Designing a nanobody against cytidine deaminase

Target, cytidine deaminase: MPSTQGEPYQGAVARALAAKELSYSPYSKFRVGCCILTASGEYIVGANVENASYPAGICAERTAVVKAVTAGHTNWVCIALSGDSSDVVTPCGICRQVLREFVDPKKLTVIMMNADGSKVLQRTLEELLPYSFGPDSLR

Starting nanobody, numbered sequentially along the chain: QVQLVESGGGLVQAGGSLRLSCAASGSNGPLILSGWYRQAPGKQRELVAAITLRTGPIYADSVKGRFTLSRDNAKNTVYLQMNSLKPEDTAVYYCNVLTYNEYWGQGTQVTVSS

All structures and outcomes here were computed, so every statement about binding is a prediction from a modelled interface, not a measurement.

1. With L33W/L53Y/Y59H/E102Q, the modelled interface deteriorated sharply from the starting design, and the mutant could not be placed reliably on the target. In the nanobody's first binding loop, CDR1, Leu33 had rested against target Ala14, Arg15 and Ala18. In CDR2, Leu53 had met target Glu21 and the Tyr59 backbone had hydrogen-bonded to target Gln10, while Glu102 in CDR3 had formed a salt bridge with target Arg15. Bulky tryptophan and the loss of charge were both plausible causes.

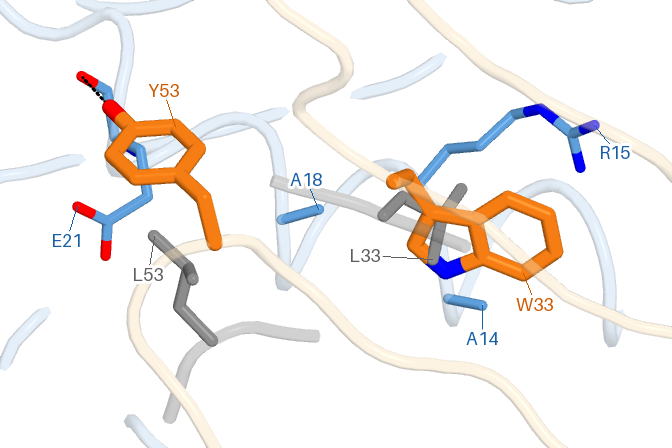
L33W and L53Y near target Ala14, Arg15, Ala18 and Glu21, with old side chains in gray, new ones in orange and target residues in blue. The close-ups each come from a single predicted structure, whose polar contacts are dashed; the text counts only contacts that most of the models share.

2. I32S/L33I/L53K/E102K also caused a large deterioration, leaving no dependable model of the complex. Serine removed much of the nonpolar surface that binder Ile32 had laid against target Ala18, Glu21 and Leu22. Lysine at binder position 102 may have repelled target Arg15, although no single substitution could be blamed.

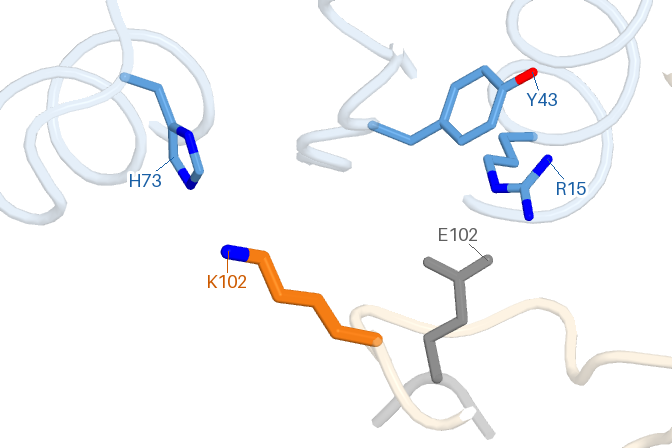
E102K overlaid on the earlier design's pose, with target Arg15, Tyr43 and His73.

3. L33E alone made the modelled interface far worse, and its geometry became uncertain. Glutamate might have been expected to pair with target Arg15, but the binder's leucine had also covered target Ala14 and Ala18. That patch of helix probably needed a hydrophobic partner and offered too little compensation for burying a charge.

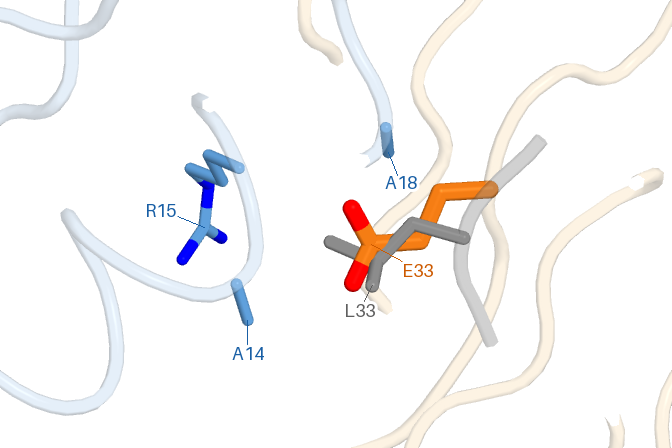
L33E beside target Ala14, Arg15 and Ala18.

4. G56I improved the modelled interface. Gly56 in the binder's CDR2 had made no lasting contact, whereas isoleucine reached Asp116 in a target loop, and neighbouring binder Thr55 lost its own contact with that residue. The larger side chain may have covered this spot more effectively. The mutant became the best design so far, and Ile56 was carried forward.

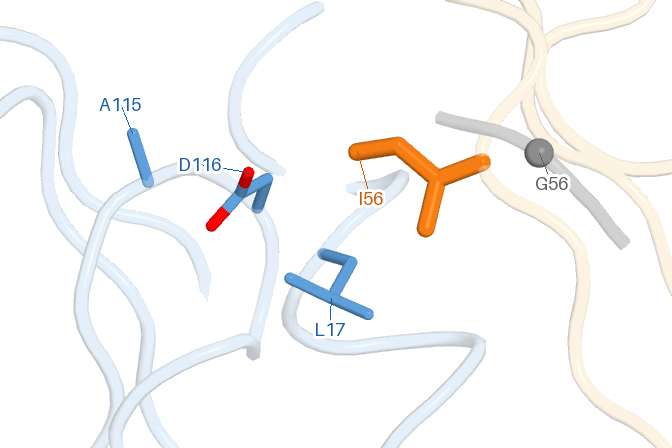
G56I with target Leu17, Ala115 and Asp116.

5. Under I32M/L33V/L53H/I58Y, the modelled interface fell far below that of the G56I design, with no trustworthy binding arrangement. Methionine and valine kept the CDR1 pair hydrophobic but changed its shape, while tyrosine added bulk where binder Ile58 had lain against target Ala14. Poor fit at any of these sites, or histidine beside target Glu21, could have been responsible.

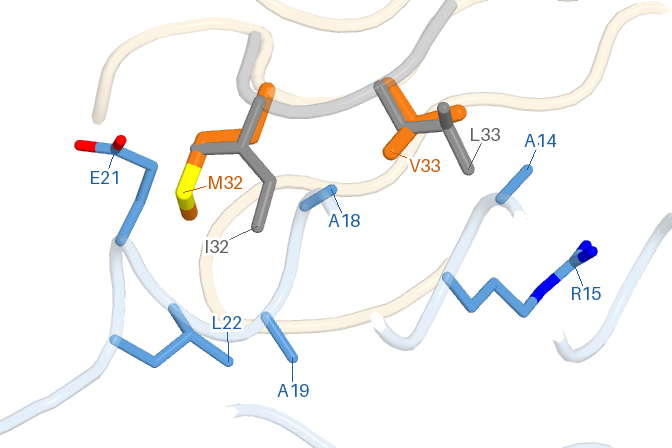
I32M and L33V with target Ala14, Arg15, Ala18, Ala19, Glu21 and Leu22.

6. A steep deterioration followed I32V/L33R/R54K/N96L, and the position of the nanobody was left unresolved. Binder Arg54 had formed a salt bridge with target Glu21, which lysine could in principle preserve. The likelier difficulty lay at target Arg15: L33R brought a like charge to it, and leucine could not reproduce the hydrogen bond from Asn96 in the binder's CDR3.

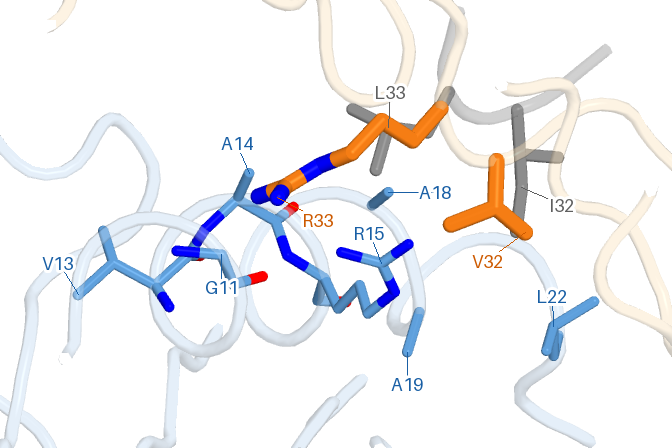
I32V and L33R overlaid on the earlier design's pose, near target Ala14, Arg15, Ala18 and Leu22.

7. R54W/I56V/N96W/L98M made the modelled interface much worse and gave no reliable complex, even with CDR1 intact. Large aromatic rings replaced binder Arg54 and Asn96, the polar partners of target Glu21 and Arg15. This seemed a likelier cause than shortening binder Ile56 or changing binder Leu98, which had only grazed target Arg15 and Val45.

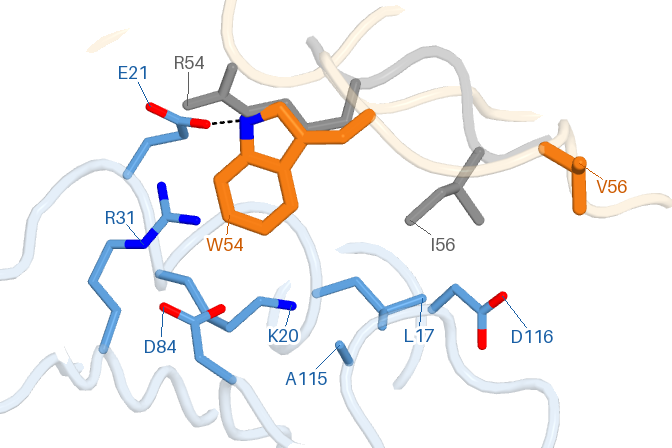
R54W and I56V with target Leu17, Glu21, Arg31, Ala115 and Asp116.

8. With L33S/I56H/I58V/N96D, the modelled interface again deteriorated greatly, and no contacts could be assigned with confidence. Serine was probably too small and polar to cover target Ala14 and Ala18 as binder Leu33 had. Any attraction between the binder's new Asp96 and target Arg15 did not rescue the combination.

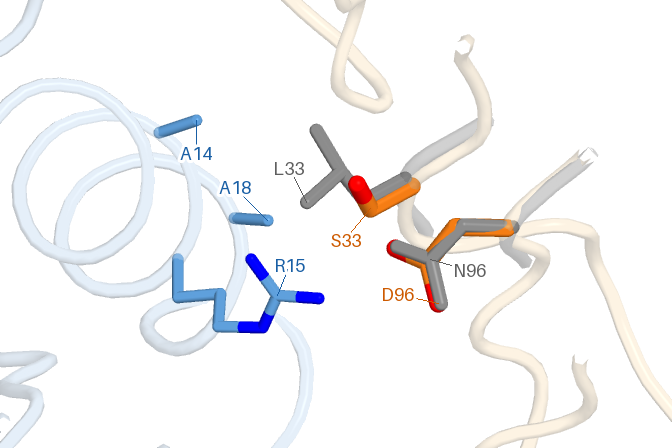
L33S and N96D overlaid on the earlier design's pose, with target Ala14, Arg15 and Ala18.

9. G29H/T55G/I56G/L98M left the modelled interface essentially unchanged. Binder positions 29 and 55 made no consistent contact before or after, and returning position 56 to glycine gave up the contact with target Asp116. However, binder Met98 settled against target Val45, and binder Thr52 gained a contact with target Leu17. These gains may have offset the loss. The G56I design remained the best so far.

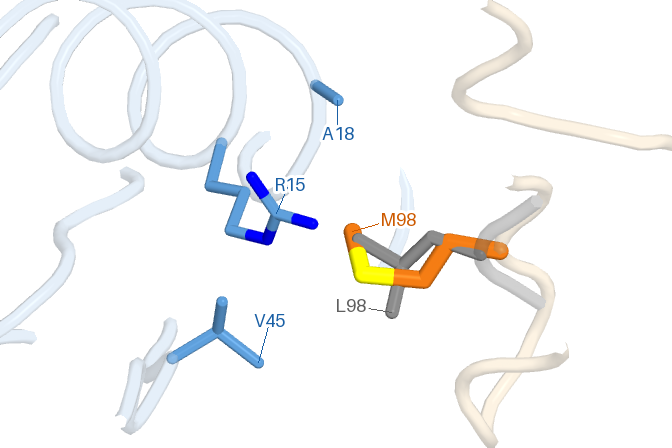
L98M with target Arg15, Ala18 and Val45.

10. I32P/L33V/T52V/N96I weakened the modelled interface severely, leaving the binding mode uncertain. Proline could have distorted CDR1, and valine shortened the side chain next to it. Binder Thr52, which had touched target Ala18, lost its hydroxyl, and isoleucine lacked the amide with which binder Asn96 had bonded to target Arg15. These effects could not be separated.

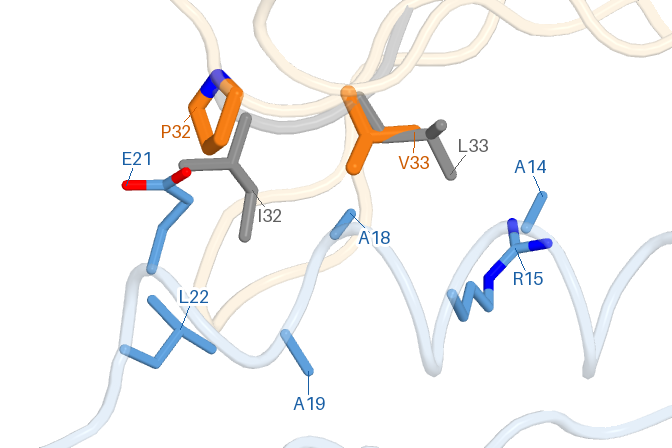
I32P and L33V overlaid on the earlier design's pose, near target Ala14, Arg15, Ala18, Glu21 and Leu22.

11. For I32V/L33R/A50V/E102Q, the deterioration was also large, and no credible placement emerged. As in mutant 6, arginine replaced binder Leu33 beside target Arg15, and this time the binder also lost the negative charge of Glu102. Together these probably disfavored the approach to Arg15. Valine also added bulk where binder Ala50 had brushed target Ala14.

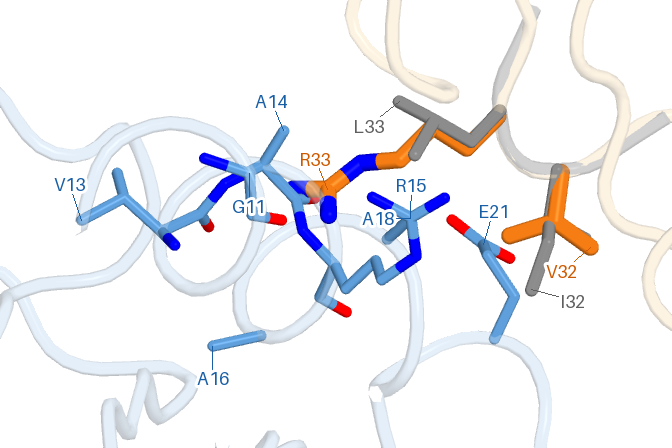
I32V and L33R overlaid on the earlier design's pose, near target Gly11, Ala14, Arg15, Ala18 and Glu21.

12. On its own, I58V made the modelled interface worse. Binder Ile58 had sat against target Ala14, whereas valine, one carbon smaller, contacted Met1 at the target's N-terminus instead. In this setting, the chain end was apparently a poor substitute for the helix.

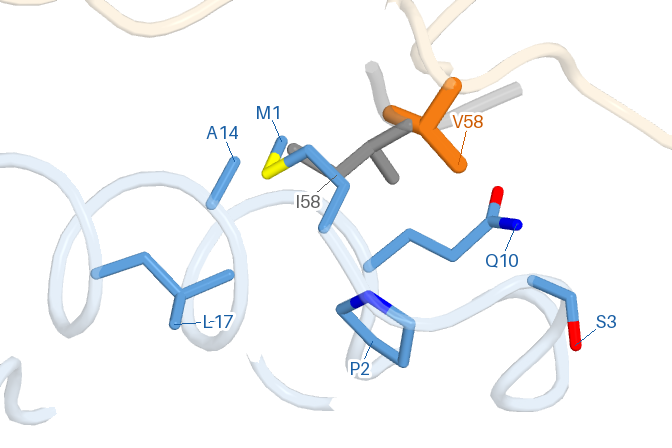
I58V with target Met1, Gln10, Ala14 and Leu17.

13. The modelled interface deteriorated with L53Y as well. Binder Tyr53 lay against target Glu21 just as leucine had, so the contacts did not explain the loss. The decline was milder than in mutant 1, suggesting that this substitution had not been the sole problem there.

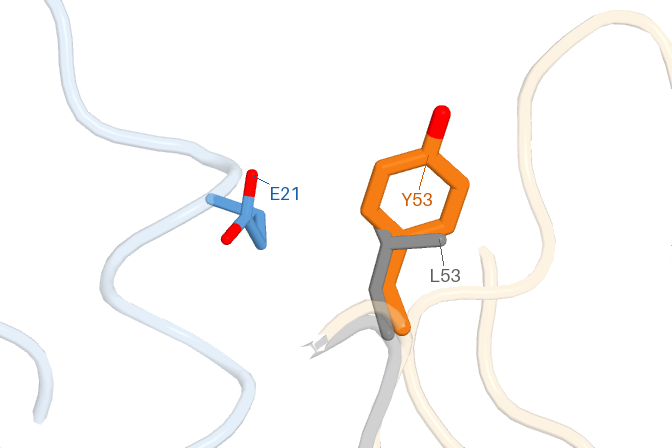
L53Y beside target Glu21.

14. T55G/P57A/I58V/Y100R improved the modelled interface over the G56I design. Binder Val58 now contacted both Gln10 and Ala14 of the target, and binder Thr52 reached target Leu17. Binder positions 55 and 57 had no stable contacts before or after, while Arg100 in CDR3 only skimmed target Leu22, against which tyrosine had rested. Since I58V alone had been unfavorable, glycine and alanine may have let CDR2 settle differently, although no substitution could be credited individually. All four were carried forward in the best design so far.

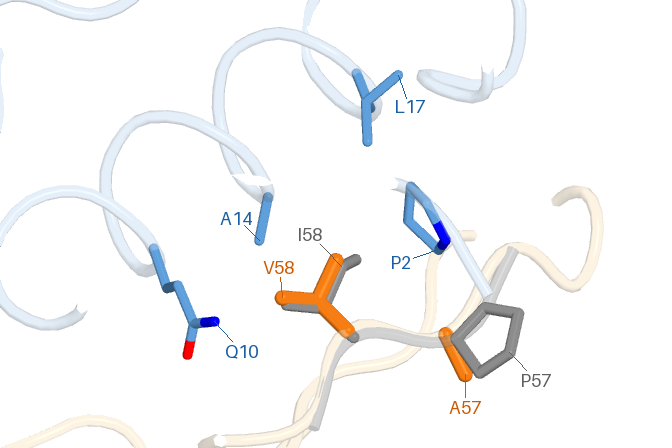
I58V and P57A with target Pro2, Gln10, Ala14 and Leu17.

15. With V58P/Y59H/L98M/E102V, the modelled interface deteriorated relative to mutant 14. Binder Pro58 kept target Ala14 but lost Gln10, and binder His59 no longer made the backbone hydrogen bond to Gln10. Binder Val102 could not form the salt bridge with target Arg15. The binder also lost its Tyr37 hydrogen bond to target Tyr43 and its Thr52 contact with target Leu17. These losses apparently outweighed the contacts of binder Met98 with target Ala19 and Val45, and of binder Leu47 with target Gly11.

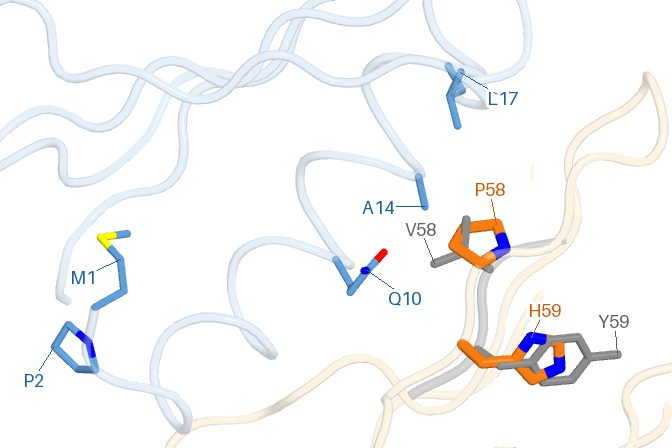
V58P and Y59H with target Met1, Pro2, Gln10, Ala14 and Leu17.

The best design overall was mutant 14, which carried T55G/G56I/P57A/I58V/Y100R and had a confidently modelled interface that improved on the start: QVQLVESGGGLVQAGGSLRLSCAASGSNGPLILSGWYRQAPGKQRELVAAITLRGIAVYADSVKGRFTLSRDNAKNTVYLQMNSLKPEDTAVYYCNVLTRNEYWGQGTQVTVSS

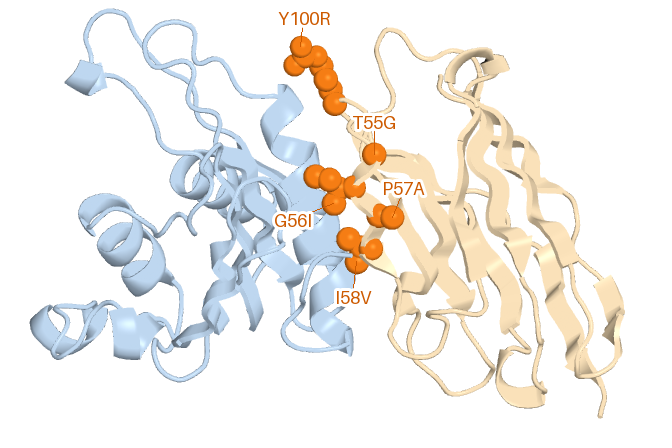
The whole final complex, with the target in pale blue, the binder in pale orange and side chains that differ from the start as orange spheres.

The predictions favored a binder that covered the target helix from Gln10 to Leu22 with aliphatic side chains. Binder Leu33, over target Ala14, Arg15 and Ala18, was the clearest requirement: every mutant that replaced it deteriorated greatly, although only glutamate was tested alone. Binder Ile32 extended this cover to target Leu22, but was never changed independently. Against target Glu21, binder position 53 did better with leucine than tyrosine.

Polar partners surrounded this core. Target Arg15 took hydrogen bonds from binder Tyr37 and Asn96 and a salt bridge from binder Glu102. Target Glu21 paired with binder Arg54, and target Gln10 bonded to the backbone of binder Tyr59 and Ala60. Improvement came with changes to binder positions 55 to 58, including isoleucine against target Asp116 and a valine at 58 that was favored only in combination. The predictions argued for varying this stretch of CDR2, while avoiding charge at binder position 33, reshaping of the CDR1 pair, and loss of the polar partners of target Gln10, Arg15 and Glu21.